Design review of a minibinder against 3-demethylubiquinone-9 3-methyltransferase

The target is a bacterial protein annotated as 3-demethylubiquinone-9 3-methyltransferase, or possibly one domain of it. The site covers a strand running from target Phe28 to Thr34, with nearby strands, loops and helices that supply Tyr43, Trp59, Trp64, Trp68 and Phe91.Target sequence: MLTVEFTVLGISCLGLNGGPAFQPSEAFSFQVATEDQAETDRYWNAIVGNGGQESACGWCKDRWGVSWQITPIALTRAYTSPDRAAASRAFQAMMTMKKIDVAAIEAAVRGVG

Starting binder, 90 residues: DPLDLSGKRVSASVAVSESLRRPGESDEEFDRRMQPEAARLAVQHASRYGLRAAPKEPYVLSDDERREFLRRAGLDEDFSLIFQWRLPPQ

Predicted starting complex, target first:
Amino acid sequence: MLTVEFTVLGISCLGLNGGPAFQPSEAFSFQVATEDQAETDRYWNAIVGNGGQESACGWCKDRWGVSWQITPIALTRAYTSPDRAAASRAFQAMMTMKKIDVAAIEAAVRGVG
Amino acid sequence: DPLDLSGKRVSASVAVSESLRRPGESDEEFDRRMQPEAARLAVQHASRYGLRAAPKEPYVLSDDERREFLRRAGLDEDFSLIFQWRLPPQ
Repeated sequence: MLTVEFTVLGISCLGLNGGPAFQPSEAFSFQVATEDQAETDRYWNAIVGNGGQESACGWCKDRWGVSWQITPIALTRAYTSPDRAAASRAFQAMMTMKKIDVAAIEAAVRGVG
Repeated sequence: DPLDLSGKRVSASVAVSESLRRPGESDEEFDRRMQPEAARLAVQHASRYGLRAAPKEPYVLSDDERREFLRRAGLDEDFSLIFQWRLPPQ
């Protein structure tokens, strides 16, 4: 079986089993919901701190190149809010982040700078 | 600190490039054809991490959900089909 490793952002791949270079046609990832900043930090550090790489908007890659989305429920709650202006502010705040900062998301929802 | 997912819900997602669509293939035909391959990939990755297998029937993201997922992930809009499995609690 031929295995292809994907990267988030920029969509590039490396051949794993000595075959020719491969173009990505599928991108695999895991998503984990977290309850608070402490759990978010723990999962993020377990991935990024063990040979992984940071990426944007709560995404990171582990040392094997598999993508993970680490999403605190505060972000999900903001994102699905019936207050669409608050949801937009939370989304814009998230777009400036790598690991999600729960306090910053909550502040964006309230409209407080 | 090892990644400990005990008791957590984990989702697995496979985004499929439009480049894999055959000429004249409808969205429904494309979804049906790609689902078994995407499922194999999801099972393969879950197994590598010792995670319990996902249910067989994936959720297919709507166009709005897909665009939002891709925007957050920094992935190309060329990924026209995203399958998602909610894995059992770990």

The binder's first strand pairs with the target strand, flanked by an N-terminal loop and two helices. Every structure here, and every gain, loss or tie, is computed rather than measured. Mutations are always in the binder, and each trial is made on the template, meaning the best design so far.

The first trial puts leucine in place of Asp4, a loop residue whose backbone hydrogen-bonds to target Tyr43. Following this mutation, the binder is predicted to bind more weakly. Leu4 makes no lasting contact. Because the lost bond came from the backbone, aspartate may help indirectly, by shaping the loop.

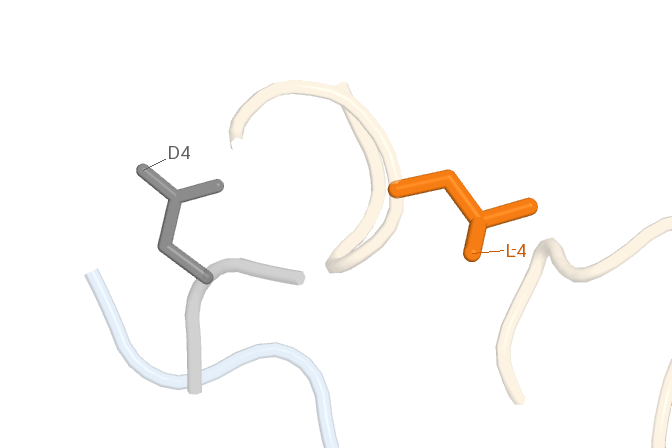
Leucine (orange) in place of Asp4 (gray), with the old binder laid onto the new pose and no target residue, otherwise blue, near enough to draw. Throughout, dashed lines are the polar contacts of just the one model drawn; the discussion ignores those that don't recur across predictions.

The next trial puts tyrosine in place of Leu5, asparagine in place of Lys8 and valine in place of Ala73. In the loop, Leu5 rests against target Val32, Tyr43 and Trp68, while Lys8 forms a salt bridge with target Glu39, bonds to the target Ala33 backbone and touches target Tyr43. Ala73, in the second helix, meets target Trp59. Versus the template, this variant is predicted to be a far weaker binder. The pose shifts, Tyr5 reaches only target Ala33, Asn8 loses contact and Val73 just grazes target Trp59. Binder Leu3 also loses most of its packing, so an unseated loop is a likely cause, though no mutation can be singled out.

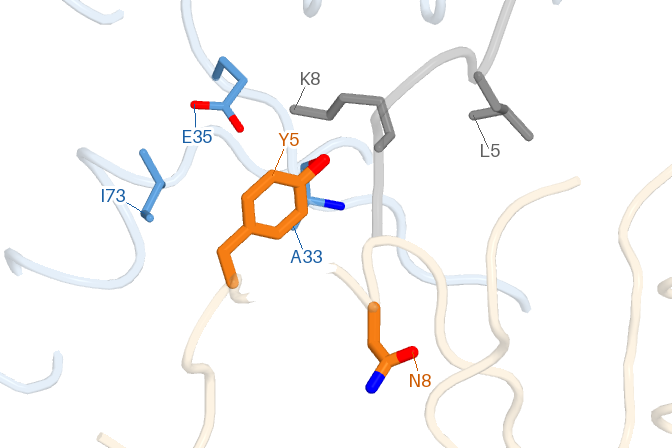
Tyrosine in place of Leu5 and asparagine in place of Lys8, with target Ala33, Glu35 and Ile73, the old binder laid onto the new pose.

Threonine in place of Asp4 comes next, with phenylalanine in place of Tyr49 and threonine in place of Asp76, which has no steady partner. Tyr49, in the first helix, sits against target Phe30, Trp64, Val66 and Trp68 and hydrogen-bonds to target Asp62. With these in the binder, predicted affinity falls. In a shifted pose, Phe49 keeps its aromatic neighbors but has no hydroxyl for target Asp62, Thr4 only brushes target Tyr43, and Thr76 stays free. Either interface mutation could be responsible.

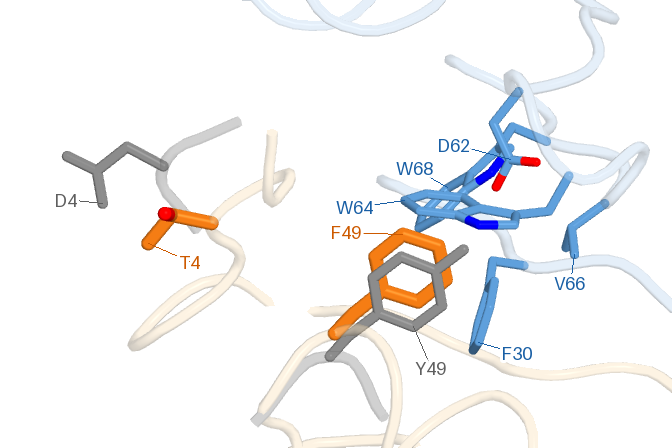
Phenylalanine in place of Tyr49 and threonine in place of Asp4, with target Phe30, Asp62, Trp64, Val66 and Trp68.

Another trial puts glutamate in place of Ser11, a strand residue that lies against target Gln31 and pairs with it backbone to backbone. Predicted binding goes up, and this variant becomes the template. Glu11 keeps the backbone bond and forms no salt bridge. Elsewhere, binder Arg48 and Arg72 gain contact with target Trp64 and Tyr79 respectively, while some other helix contacts lapse. The local contacts do not explain the gain.

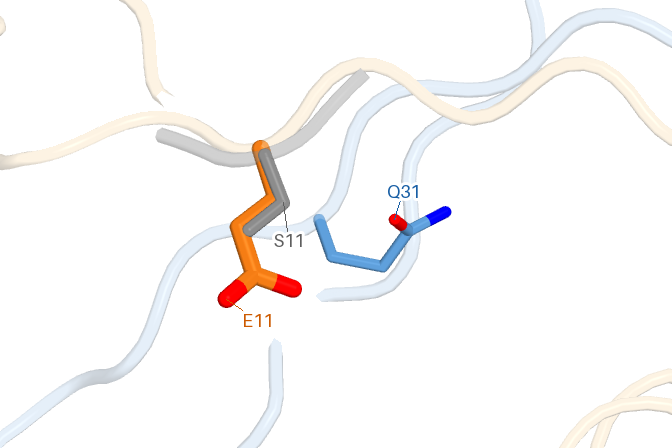
Glutamate in place of Ser11, with target Gln31.

Glutamate in place of Arg9 is then combined with tyrosine in place of Ser13 and proline in place of Ser80. Arg9 skims target Gln31 and Val32, Ser13 pairs with the target Ser29 backbone and hydrogen-bonds to target Gln31, and Ser80 has no steady target contact. Following these mutations, the binder is expected to bind far more weakly. No reliable placement emerges, so there are no contacts to interpret. Proline lacks a backbone amide hydrogen and may disrupt the binder's second strand.

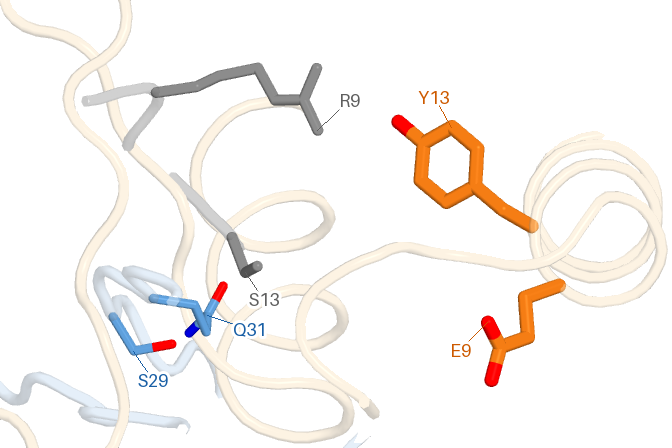
Tyrosine in place of Ser13 and glutamate in place of Arg9, laid onto the template's pose, with target Ser29 and Gln31.

The following trial has phenylalanine in place of Leu20, aspartate in place of Glu68 and lysine in place of Ala73. Loop residue Leu20 lies on target Ser25 and Glu26, Glu68 grazes target Tyr79, and Ala73 meets target Trp59. Versus the template, this variant is predicted to be much the weaker binder. Lys73 adds a backbone hydrogen bond to target Trp59, but Phe20 and Asp68 hold nothing. The binder moves and its Ser17 unpairs from target Ser25, possibly because the larger side chains do not fit the earlier pose.

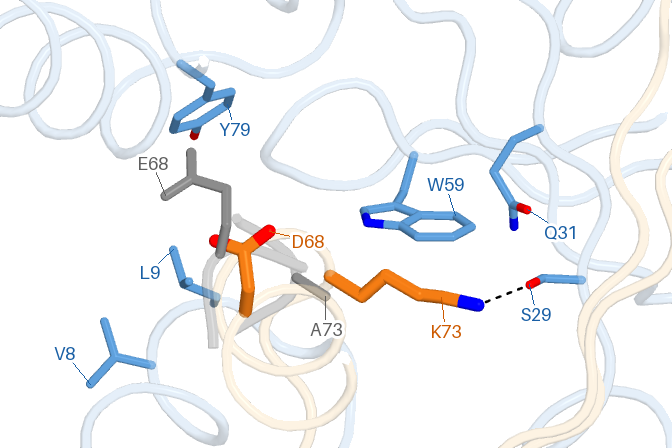
Lysine in place of Ala73 and aspartate in place of Glu68, with target residues including Gln31, Trp59 and Tyr79.

Next come histidine in place of Val10, valine in place of His45 and leucine in place of Glu68. Val10 contacts target Phe30 from the strand, His45 contacts target Phe28, Phe30 and Val66 from the first helix, and Glu68 hardly reaches target Tyr79. When these go into the binder, modelled affinity falls. Val45 keeps those partners and adds target Phe22, and Leu68 meets target Tyr79 and Phe91. However, His10 trades target Phe30 for Val32, and binder Ser17 unpairs as the pose shifts. Disturbance along the strand may outweigh the added hydrophobic contact.

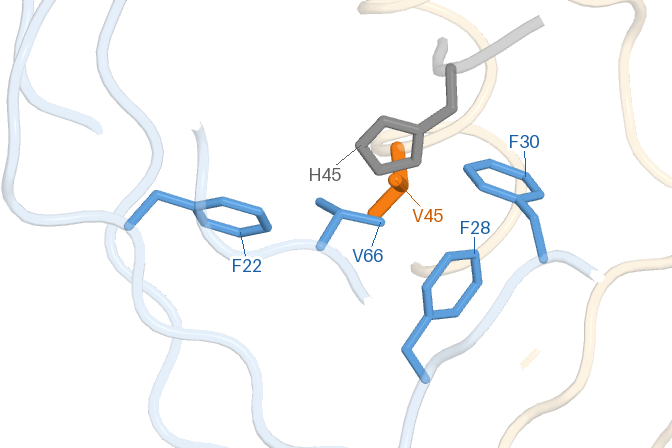
Valine in place of His45, with target Phe22, Phe28, Phe30 and Val66.

Threonine in place of Arg71 alters a second-helix residue that leans on target Phe91. Predicted binding stays about where it was, and the template is kept. Thr71 touches the same ring, which suggests that this contact needs neither arginine's length nor its charge.

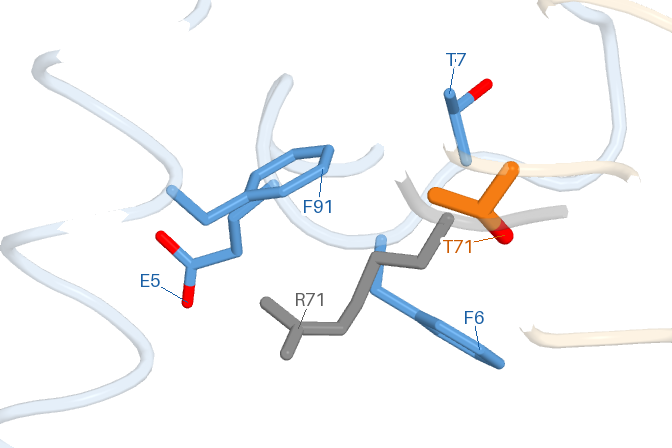
Threonine in place of Arg71, with target Glu5, Phe6, Thr7 and Phe91.

Phenylalanine in place of Leu51 changes a loop residue that adjoins target Phe30. Following this mutation, the binder is predicted to bind about as strongly as before, so Leu51 stays. Phe51 keeps the same partner, and the position seems to accept either hydrophobic side chain. Binder Asp4 loses its bond to target Tyr43 here, so that bond alone may not be decisive.

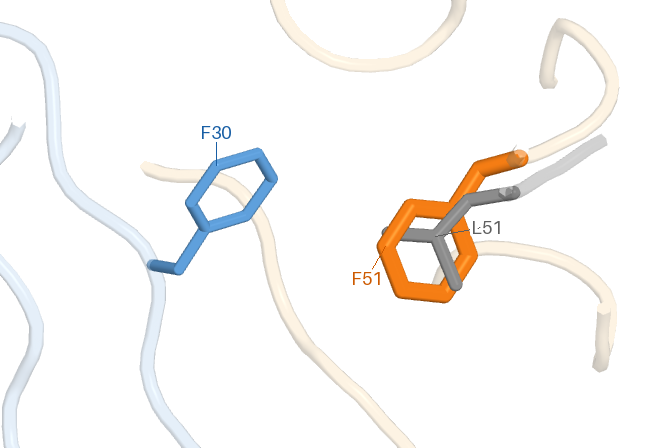
Phenylalanine in place of Leu51, with target Phe30.

Tyrosine in place of Ser13 is now joined by isoleucine in place of His45 and glutamate in place of Lys56. Ser13 bonds to target Ser29 and Gln31, His45 lies against target Phe28, Phe30 and Val66, and loop residue Lys56 has no steady partner. Versus the template, this variant is predicted to be the stronger binder, and all three mutations are carried forward. Tyr13 retains the hydrogen bonds and adds packing against target Gln31, Ile45 covers both phenylalanines, and Glu56 stays free. The pose shifts, bringing binder Leu20 to target Leu9 and unpairing binder Ser17, whose pairing thus looks dispensable. Fuller packing at position 13 and a nonpolar side chain against the aromatic rings plausibly help, but neither is isolated.

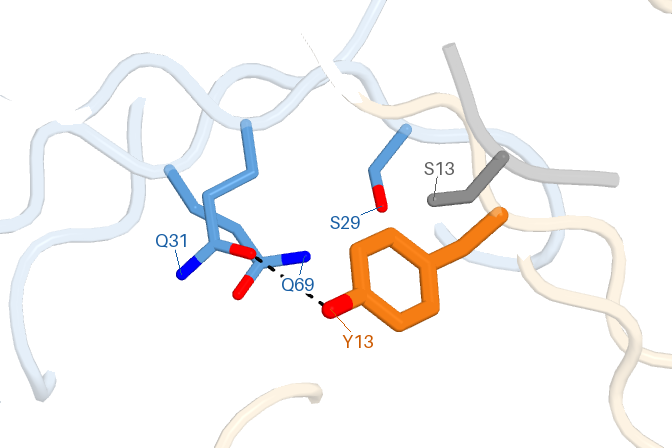
Tyrosine in place of Ser13, with target Ser29, Gln31 and Gln69.

The new template receives valine in place of Leu3, tryptophan in place of Tyr13 and alanine in place of Leu20. Leu3 nestles against target Tyr43, Ile47 and Trp68, Tyr13 holds target Ser29 and Gln31, and Leu20 touches target Leu9. With these mutations, computed affinity falls. In an altered pose, Val3 leaves target Ile47 and Trp68 and pairs with the target's N-terminus. Trp13 loses the hydrogen bond to target Gln31, and Ala20 only skims target Ser25. The new backbone bonds apparently do not repay these losses.

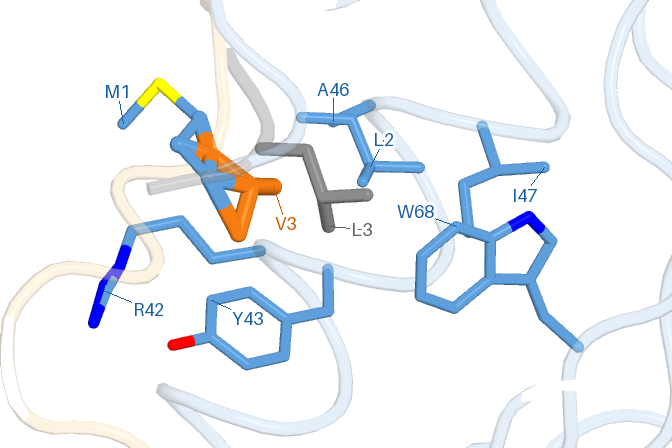
Valine in place of Leu3, with target residues including Met1, Leu2, Tyr43, Ile47 and Trp68.

Glutamate in place of Leu5 is tried alone, at the residue that contacts target Val32, Tyr43 and Trp68. Predicted binding goes down sharply. Glu5 hydrogen-bonds to target Tyr43 but gives up the packing, and as the pose shifts, binder Leu3 leaves target Ile47 and Trp68. Burying a carboxylate is costly, and since the tyrosine variant also left this patch, it probably suits a nonpolar side chain of leucine's size.

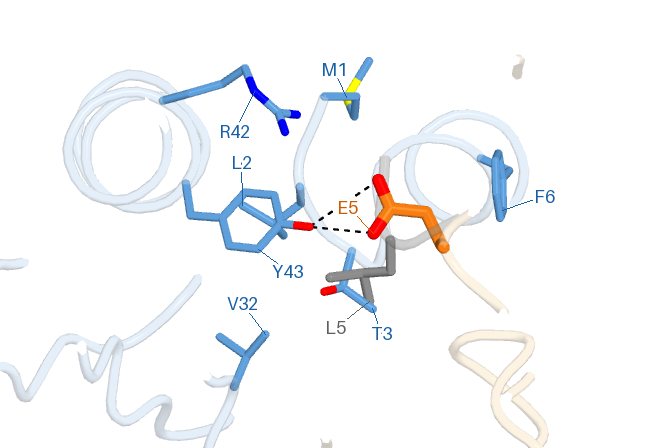
Glutamate in place of Leu5, with target residues including Val32, Arg42 and Tyr43.

The next trial puts serine in place of Glu11, threonine in place of Tyr13 and serine in place of Pro89. Glu11 pairs with target Gln31, Tyr13 holds target Ser29 and Gln31, and Pro89 makes no lasting contact. Following these mutations, the binder is expected to bind more weakly. Both backbone pairings survive, but Thr13 neither bonds to nor rests on target Gln31. That loss may contribute, as may undoing the earlier gain at position 11.

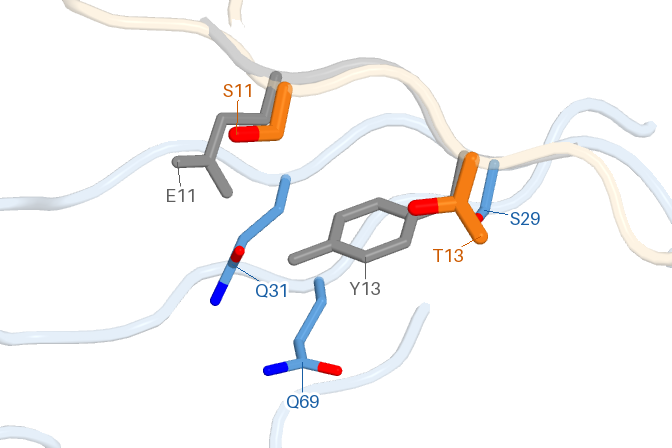
Threonine in place of Tyr13 and serine in place of Glu11, with target Ser29, Gln31 and Gln69.

Then come threonine in place of Ala12, leucine in place of Ala38 and glycine in place of Tyr49. Ala12 faces target Phe28 and Phe30, Ala38 brushes target Leu9, and Tyr49 spans the target's aromatic cluster and Asp62. Versus the template, this variant is predicted to be a far weaker binder. Its position on the target is too uncertain to show contacts. Glycine removes a broad packing surface and tends to destabilize helices, while the two larger residues may cause crowding.

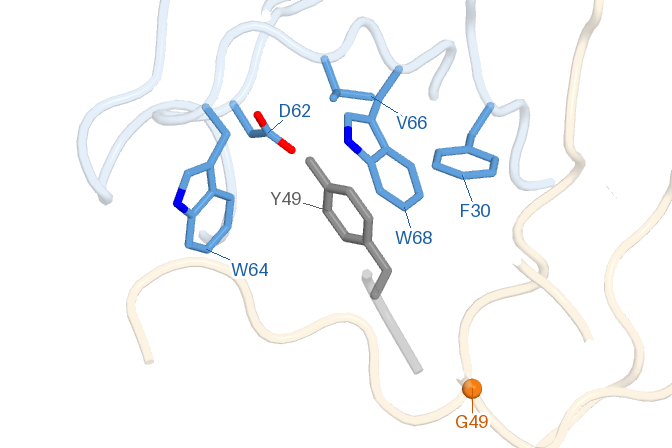
Glycine in place of Tyr49, laid onto the template's pose, with target Phe30, Asp62, Trp64, Val66 and Trp68.

Proline in place of Leu41 changes a first-helix residue in glancing contact with target Ile11. When proline goes in, predicted affinity roughly holds, and the template is unchanged. Pro41 rests on target Leu9. There was probably little contact to lose, although proline usually strains a helix and this tie says little about folding stability.

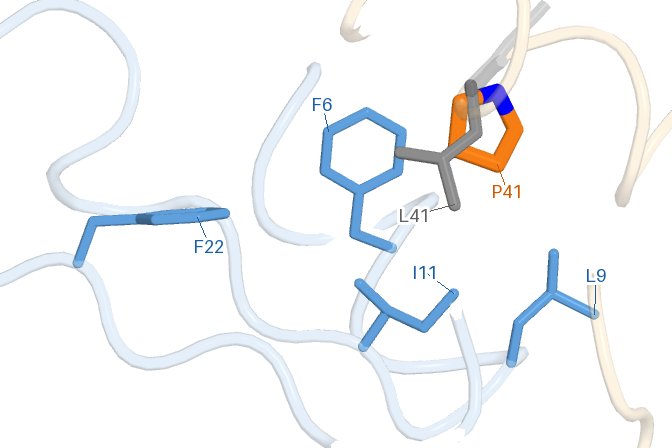
Proline in place of Leu41, with target Phe6, Leu9, Ile11 and Phe22.

Another trial has lysine in place of Tyr13, isoleucine in place of Glu37 and asparagine in place of Arg72. Tyr13 lies over target Gln31, Glu37 touches target Leu9, and Arg72 contacts target Cys57 and Met94 and hydrogen-bonds to target Gln69. Modelled binding goes down. Lys13 keeps its hydrogen bonds without the packing, Asn72 keeps its packing without the hydrogen bond, and Ile37 still meets target Leu9. The missing ring or asparagine's shorter reach could account for the decline.

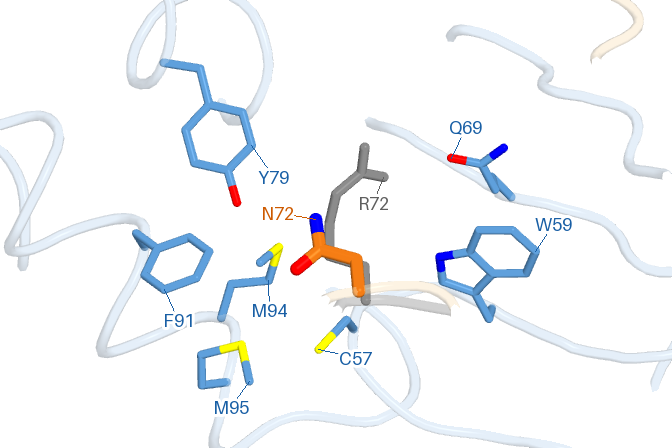
Asparagine in place of Arg72, with target residues including Cys57, Trp59, Gln69 and Met94.

Tyrosine in place of Phe79 adds a hydroxyl to a loop residue that sits on target Ala27. Following this mutation, the binder is predicted to bind about as strongly as before, and Phe79 is retained. Tyr79 makes the same contact, and its hydroxyl appears to find no partner on the target.

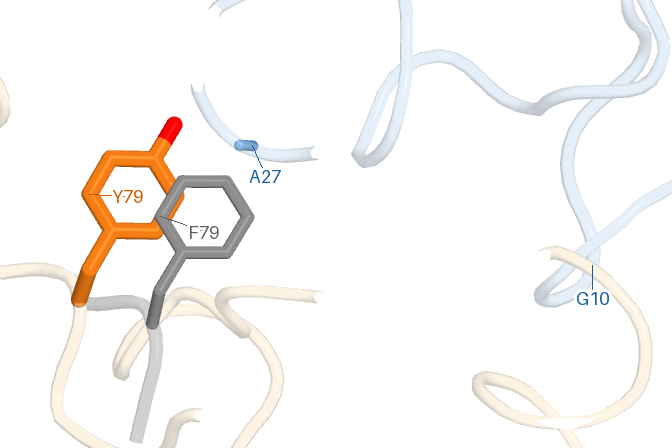
Tyrosine in place of Phe79, with target Gly10 and Ala27.

Isoleucine in place of Lys8 is combined with histidine in place of Tyr13 and aspartate in place of Phe69. Lys8 engages target Ala33, Glu39 and Tyr43, Tyr13 holds target Ser29 and Gln31, and Phe69 meets target Trp59. Versus the template, this variant is predicted to bind far more weakly. Ile8 touches target Val32 and Tyr43 but loses lysine's polar bonds, His13 keeps only its hydrogen bonds, and Asp69 loses contact. The pose shifts and binder Leu5 is partly dislodged. The losses probably compound, with the loop once more disturbed in a variant lacking Lys8.

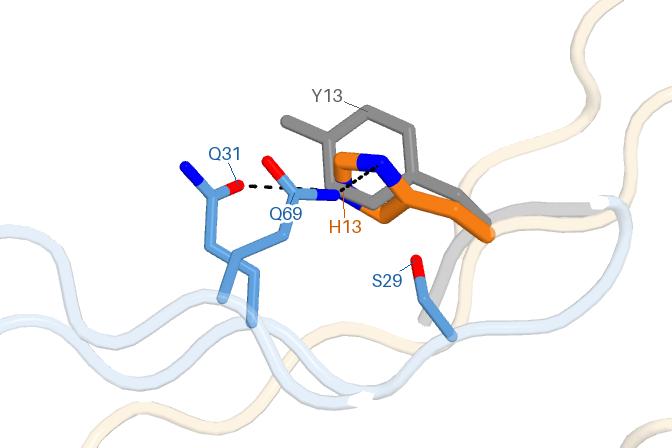
Histidine in place of Tyr13, with target Ser29, Gln31 and Gln69.

The best design overall has glutamate in place of Ser11, tyrosine in place of Ser13, isoleucine in place of His45 and glutamate in place of Lys56. It is predicted to bind far more strongly than the starting binder, with a confidently modelled interface.

Final sequence: DPLDLSGKRVEAYVAVSESLRRPGESDEEFDRRMQPEAARLAVQIASRYGLRAAPEEPYVLSDDERREFLRRAGLDEDFSLIFQWRLPPQ

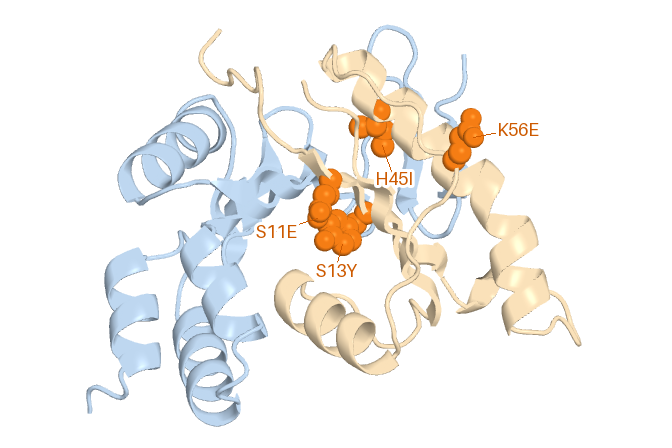
The final complex, with the target pale blue, the binder pale orange and the side chains that differ from the start as orange spheres.

The predictions favor a binder whose strand positions 11, 13 and 15 pair with target Gln31, Ser29 and Ala27, while compact nonpolar residues at 10, 12 and 14 cover target Phe28 and Phe30. Glutamate at 11 is the only gain shown in isolation. Tyrosine at 13 and isoleucine at 45 are favored as part of a group. In the binder's N-terminal loop, the case is clearest for Leu5, against target Val32, Tyr43 and Trp68, and for Asp4. Combined trials also suggest keeping binder Leu3 for hydrophobic packing, Lys8 for target Glu39, Tyr49 for the aromatic cluster and target Asp62, Arg72 for target Gln69, and Phe69 and a small Ala73 for target Trp59.

Binder positions 41, 51, 71 and 79 each tolerate the one substitution tried. The predictions disfavor a negative charge at position 5, and combinations that strip the loop of its anchors, remove the ring at 49 or put proline in the second strand.